# Fitting a minibinder to the loops of maleamate amidohydrolase

How can a helical protein grip a surface that mixes oily rings, exposed backbone and charged side chains? This site on maleamate amidohydrolase from Alphaproteobacteria is built from loops and neighboring helices. Covering its nonpolar groups is generally favorable, but polar groups that lose their water need new partners.

The binder is a 90-residue minibinder. All structures and outcomes here are computed predictions, with no affinity measurements to back them.

Target sequence: MTKTALIVVDMQNSFLHPDGENFYPVAPEVIEPVRGLIRAAEEGSAIIVHVCDRHREGFADFEQPRLPVHCISGGFNAEFFEGFGPQGRAREILITKRRYSAFFATELALFLNEQGVKRVVICGVKTNVCVRATATDAFANGFAVNVVGPAVNTNRPNLGEASLEDIDRYIGKVVDLETAKDLLA

Starting binder sequence: MGLFYYFLIDAWQYPDGNPALNKDLRELLKAYAKDPDGDDEENIRRLIAVMRKHGVSEDEIAEAYQQGEAAYEEARRTGKDLSKLLKYVR

In the starting model, binder helices 1 and 2 meet the target loop running from P18 to P25. Binder Q13 and D16 reach toward target N155 to P157 and K126, while binder helix 5 lies against target V26, P28, E29 and I31. Each mutant is compared with the parent sequence, meaning the best design so far.

## The central loop and its flanks

What follows from D16T+V89W, in the loop after binder helix 1 and in helix 5?

Prediction: Computed binding goes down, and the parent stays. Binder D16 forms a salt bridge with target K126 and a hydrogen bond to target N155, whereas neutral threonine only grazes N155. Binder V89 scarcely reaches target P18 and F23, but tryptophan rests against F23, P25 and P28. The added packing probably fails to repay the lost polar bonds.

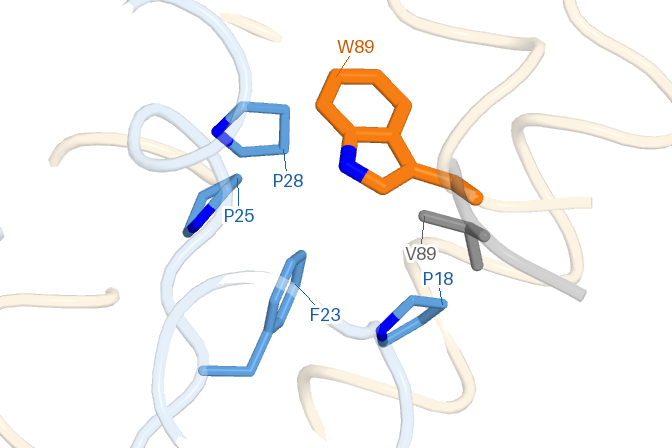
Binder V89W, with the old side chain gray, the new one orange, and target P18, F23, P25 and P28 blue. The close-ups each come from a single predicted structure, whose polar contacts are dashed; some don't hold up in repeat predictions, and the text doesn't count them.

How does Y5F+L85V, in binder helices 1 and 5, compare?

Prediction: It ranks about level with the parent and is not kept. Neither ring at binder position 5 has a lasting target contact. Shortening binder L85 exchanges contact with target V26 and E29 for contact with P25, which binder L29 now also reaches. These small shifts may offset one another.

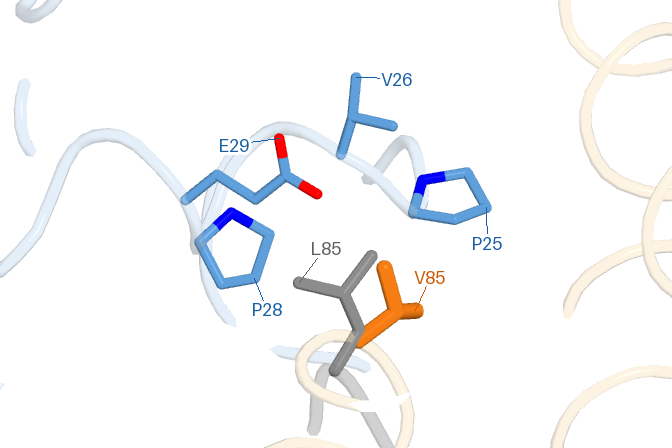
Binder L85V beside target P25, V26, P28 and E29.

What does W12H+K80R do, in binder helix 1 and a loop before helix 5?

Prediction: This mutant ranks better and becomes the parent sequence. Binder W12 lies against target F23, Y24 and P25 and hydrogen-bonds to the F23 backbone. Histidine gives up F23 but keeps Y24, P25 and the bond from its own backbone to target N155. Binder K80 had no steady partner, while arginine forms a salt bridge with target E29. Binder I9, R26 and L29 also gain contacts. The new charge pair, the smaller ring or both could be responsible.

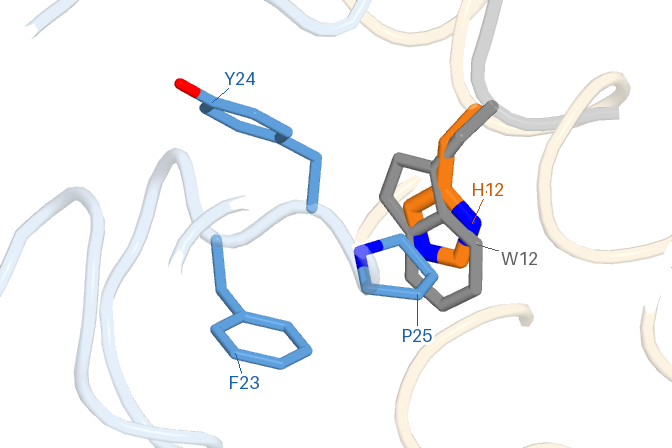
Binder W12H beside target F23, Y24 and P25.

Where does H12W+L85Y, in binder helices 1 and 5, rank?

Prediction: It scores far below the parent and is dropped. Tryptophan recovers its packing and hydrogen bond with target F23. Binder L85, however, had touched target V26, P28 and E29, and tyrosine retains only E29. Binder I9 loses target V26, and binder R80 loses its salt bridge. The larger rings may keep the surfaces from settling together.

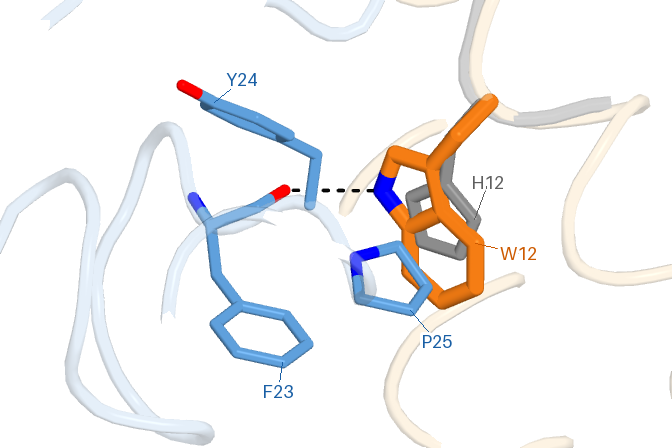
Binder H12W with target F23, Y24 and P25.

## The loop backbone and the neighboring target helix

What is expected of N18M+Y88R, in the loop before binder helix 2 and in helix 5?

Prediction: The mutant is predicted to bind far worse, so the parent stands. No reliable bound arrangement emerges, leaving the new contacts unknown. In the parent, binder N18 only brushes target P68, while binder Y88 covers target P28 and I31. Placing a charge on that nonpolar patch is a plausible cause, although methionine may contribute.

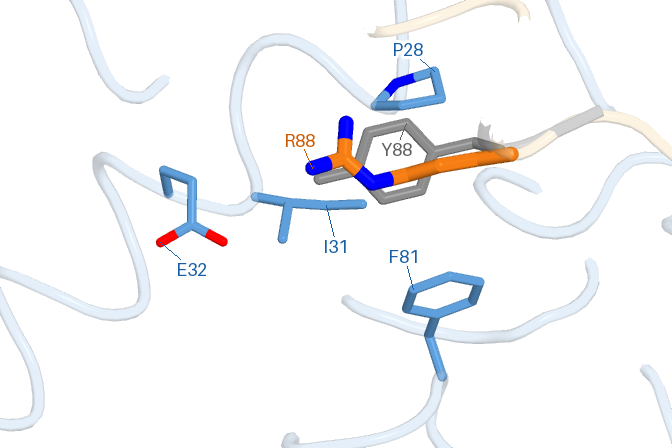
Binder Y88R, laid onto the parent's pose, near target P28, I31, E32 and F81.

How does N22V+R26E, both in binder helix 2, fare?

Prediction: It ranks far worse and is set aside. The mutant cannot be placed on the target with confidence. In the parent, binder N22 hydrogen-bonds to the backbone of target F23, and binder R26 bonds to the backbone of target P18 and G20 while leaning on F23. Valine's side chain cannot hydrogen-bond, and charged glutamate cannot donate to carbonyl oxygens, so the pair probably leaves the target loop short of partners.

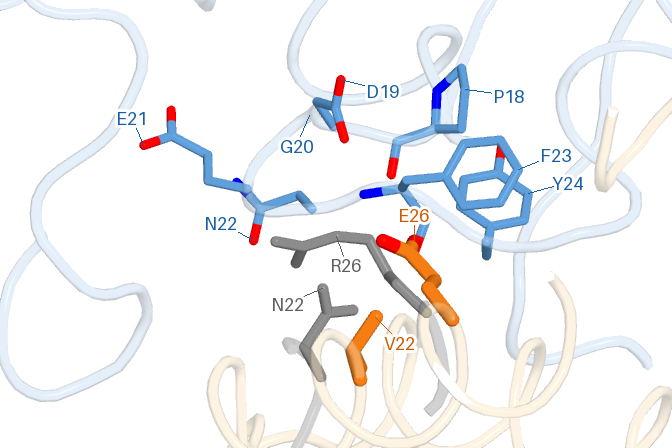
Binder N22V+R26E, laid onto the parent's pose, beside target P18 through Y24.

What happens with D16Y+V89W, in the loop after binder helix 1 and in helix 5?

Prediction: The mutant scores below the parent, which is retained. Tyrosine loses binder D16's bonds to target K126 and N155 and finds no stable substitute. Where binder V89 just reached target P18, tryptophan covers F23 and P25 and hydrogen-bonds to the P25 backbone. Meanwhile, binder N22 and R26 lose their bonds to target F23 and G20, respectively. Again, extra packing seems insufficient to cover the polar losses.

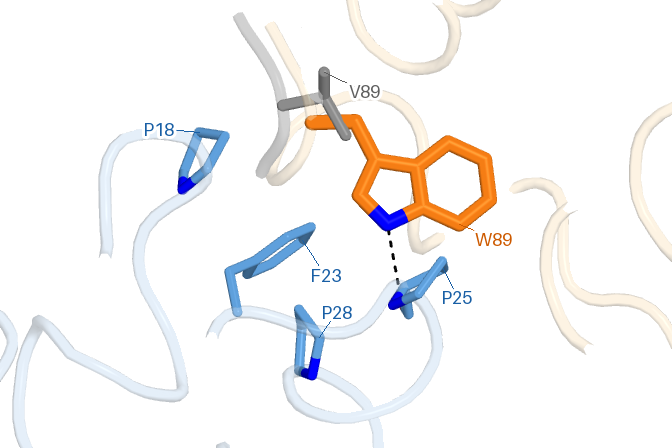
Binder V89W among target P18, F23, P25 and P28.

Which way does D16V+R26P, in that same binder loop and helix 2, move the design?

Prediction: Computed binding goes down sharply, and neither replacement is kept. There is no trustworthy model of this complex. Valine removes the charge that paired with target K126, and proline removes the side chain that bonded to target P18 and G20. Proline also lacks a backbone NH and may distort helix 2. Any of these could explain the fall.

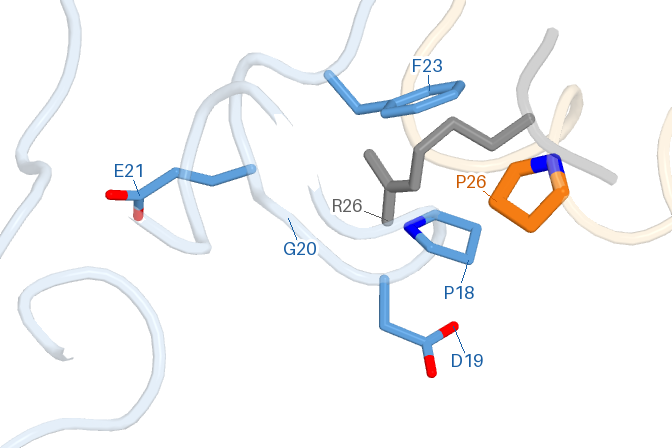
Binder R26P, laid onto the parent's pose, near target P18, D19, G20, E21 and F23.

What comes of L29V+Y88M, in binder helices 2 and 5?

Prediction: It ranks far worse, leaving the parent in place. Binder L29 sits against target F23 and P25, which the shorter valine hardly reaches. Methionine keeps binder Y88's contacts with target P28 and I31 and adds F81. Binder N22 loses its bond to target F23, and binder R26 trades target P18 for E21. Looser seating of helix 2 is a reasonable explanation, but methionine may also be a poor substitute for a rigid ring.

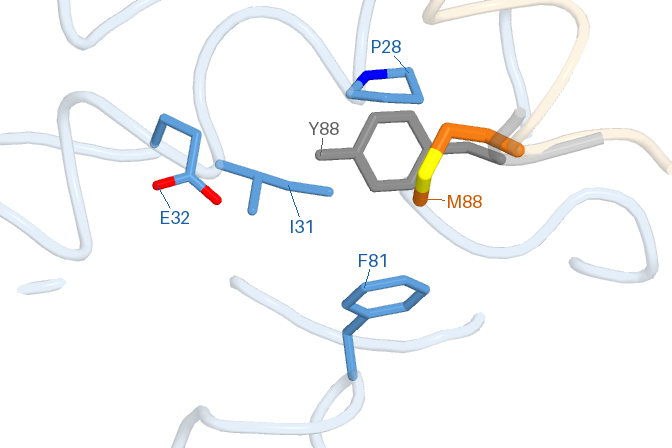
Binder Y88M beside target P28, I31, E32 and F81.

## Helix 1 and the edges of the interface

How does H12F+K34A, in binder helices 1 and 2, compare?

Prediction: Computed binding goes up, and both replacements enter the parent sequence. Phenylalanine keeps histidine's contacts with target Y24, P25 and N155 and adds packing against F23. Binder position 34 has no persistent target contact before or after. The nonpolar ring is therefore the likelier contributor, though it is not tested alone. The gain comes despite binder I9 losing target V26 and binder R26 losing its bond to target P18.

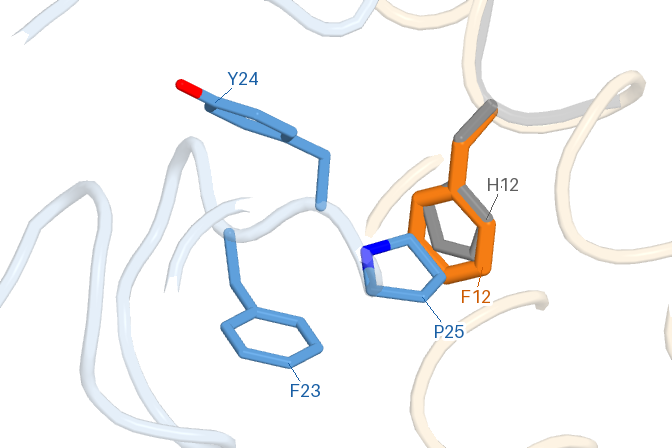
Binder H12F beside target F23, Y24 and P25.

What is the effect of Q13T+R26W, also in binder helices 1 and 2?

Prediction: This pair scores far below the parent and is discarded. Its position on the target is uncertain. In the parent, binder Q13 lies along target R156 and P157, and binder R26 bonds to the target G20 backbone while touching F23. Threonine has less reach than glutamine, and bulky tryptophan probably cannot copy arginine's flexible approach to the loop.

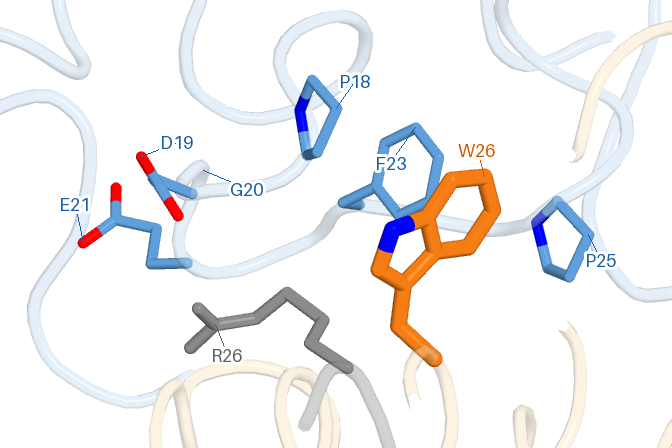
Binder R26W, laid onto the parent's pose, near target P18 through E21, F23 and P25.

Where does F12W+L85F, in binder helices 1 and 5, stand?

Prediction: It is predicted to bind far worse, and the parent is unchanged. Tryptophan gains a hydrogen bond to the target F23 backbone but loses phenylalanine's packing against that residue. At binder position 85, the ring keeps target V26 and E29 but loses P28, and the salt bridge from binder R80 to target E29 disappears. As with H12W+L85Y, excess bulk at either position could be the cause.

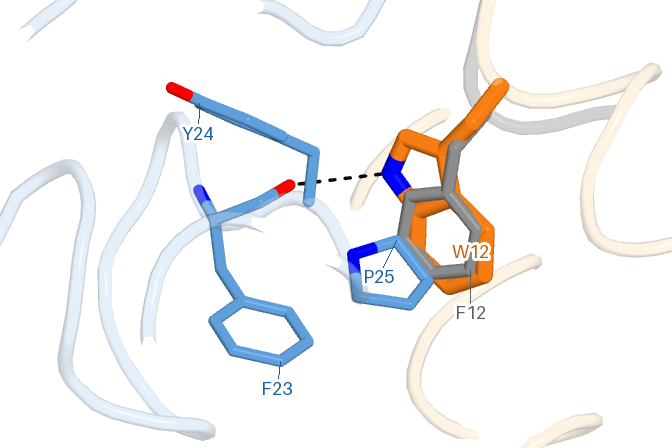
Binder F12W with target F23, Y24 and P25.

And what of F12W+V89L, in the same two helices?

Prediction: It too ranks far worse and is not carried forward. Tryptophan retains phenylalanine's contacts and adds the bond to target F23. Leucine settles against target P18 and F23, which binder V89 only skimmed. These contacts do not explain the loss. Still, every mutant that restores W12 falls steeply, which suggests a cost to tryptophan without isolating it.

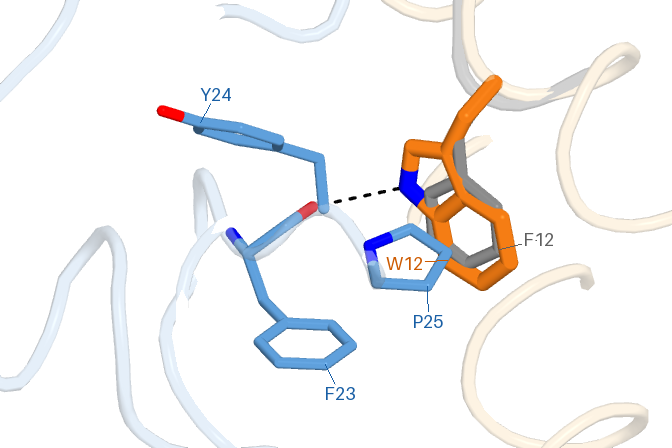
Binder F12W next to target F23, Y24 and P25.

What results from Q13R+V89F, again in binder helices 1 and 5?

Prediction: Computed binding is about unchanged, so the parent stays. Arginine keeps binder Q13's contact with target R156 but loses P157. Phenylalanine replaces valine's glancing contacts with packing against target F23 and P25. A loss and a gain may cancel, or both may matter little.

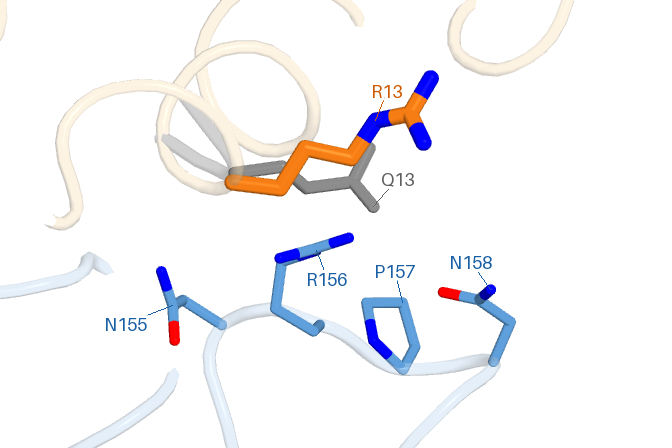
Binder Q13R beside target N155, R156, P157 and N158.

How does G2S+N18L, in binder loops on either side of helix 1, fare?

Prediction: It scores above the parent and takes its place. Neither position holds a steady target contact before or after, so the interface offers no direct explanation. Serine is less flexible than glycine, and either replacement might steady the binder's own shape, but that is conjecture.

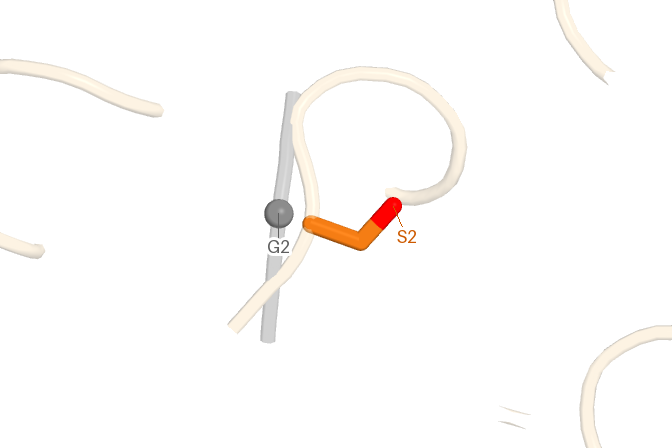
Binder G2S, with no target residue close enough to be drawn.

## The whole interface

The best design carries G2S+W12F+N18L+K34A+K80R. It ranks far better than the start, and its interface is predicted with confidence.

Final binder sequence: MSLFYYFLIDAFQYPDGLPALNKDLRELLKAYAADPDGDDEENIRRLIAVMRKHGVSEDEIAEAYQQGEAAYEEARRTGRDLSKLLKYVR

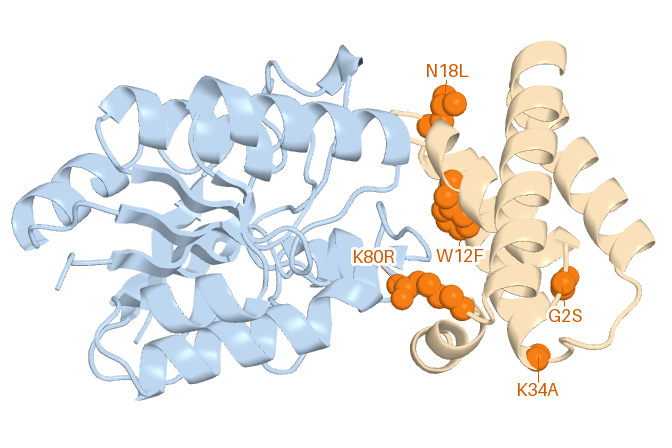
The final complex, with the target pale blue, the binder pale orange and side chains that differ from the start as orange spheres.

Because replacements came in pairs, preferences at single positions remain inferences. The predictions favor a nonpolar center, with binder F12 against target F23, Y24 and P25, supported by binder I9 and L29. On helix 5, they favor an aliphatic side chain such as L85 beside target V26 and E29, and the Y88 ring over target P28 and I31. Binder R80 may help, although its salt bridge is not a steady feature of the final model.

Around that center, the predictions favor matched polar groups: acidic binder D16 for target K126 and N155, and hydrogen-bonding binder N22 and R26 for the backbone of target F23 and G20. Binder Q13 stays along target R156 and P157. Binder P19 meets target P68 and binder K30 pairs with target D19, but neither was varied.

The predictions disfavor mutants that replace binder D16, N22 or R26, shorten L29, exchange Y88 for arginine or methionine, put a ring at position 85, or restore tryptophan at position 12. Enlarging binder V89 adds contact, yet no mutant that does so ranks better, so the favored design keeps its polar partners and covers the central loop with side chains of moderate bulk.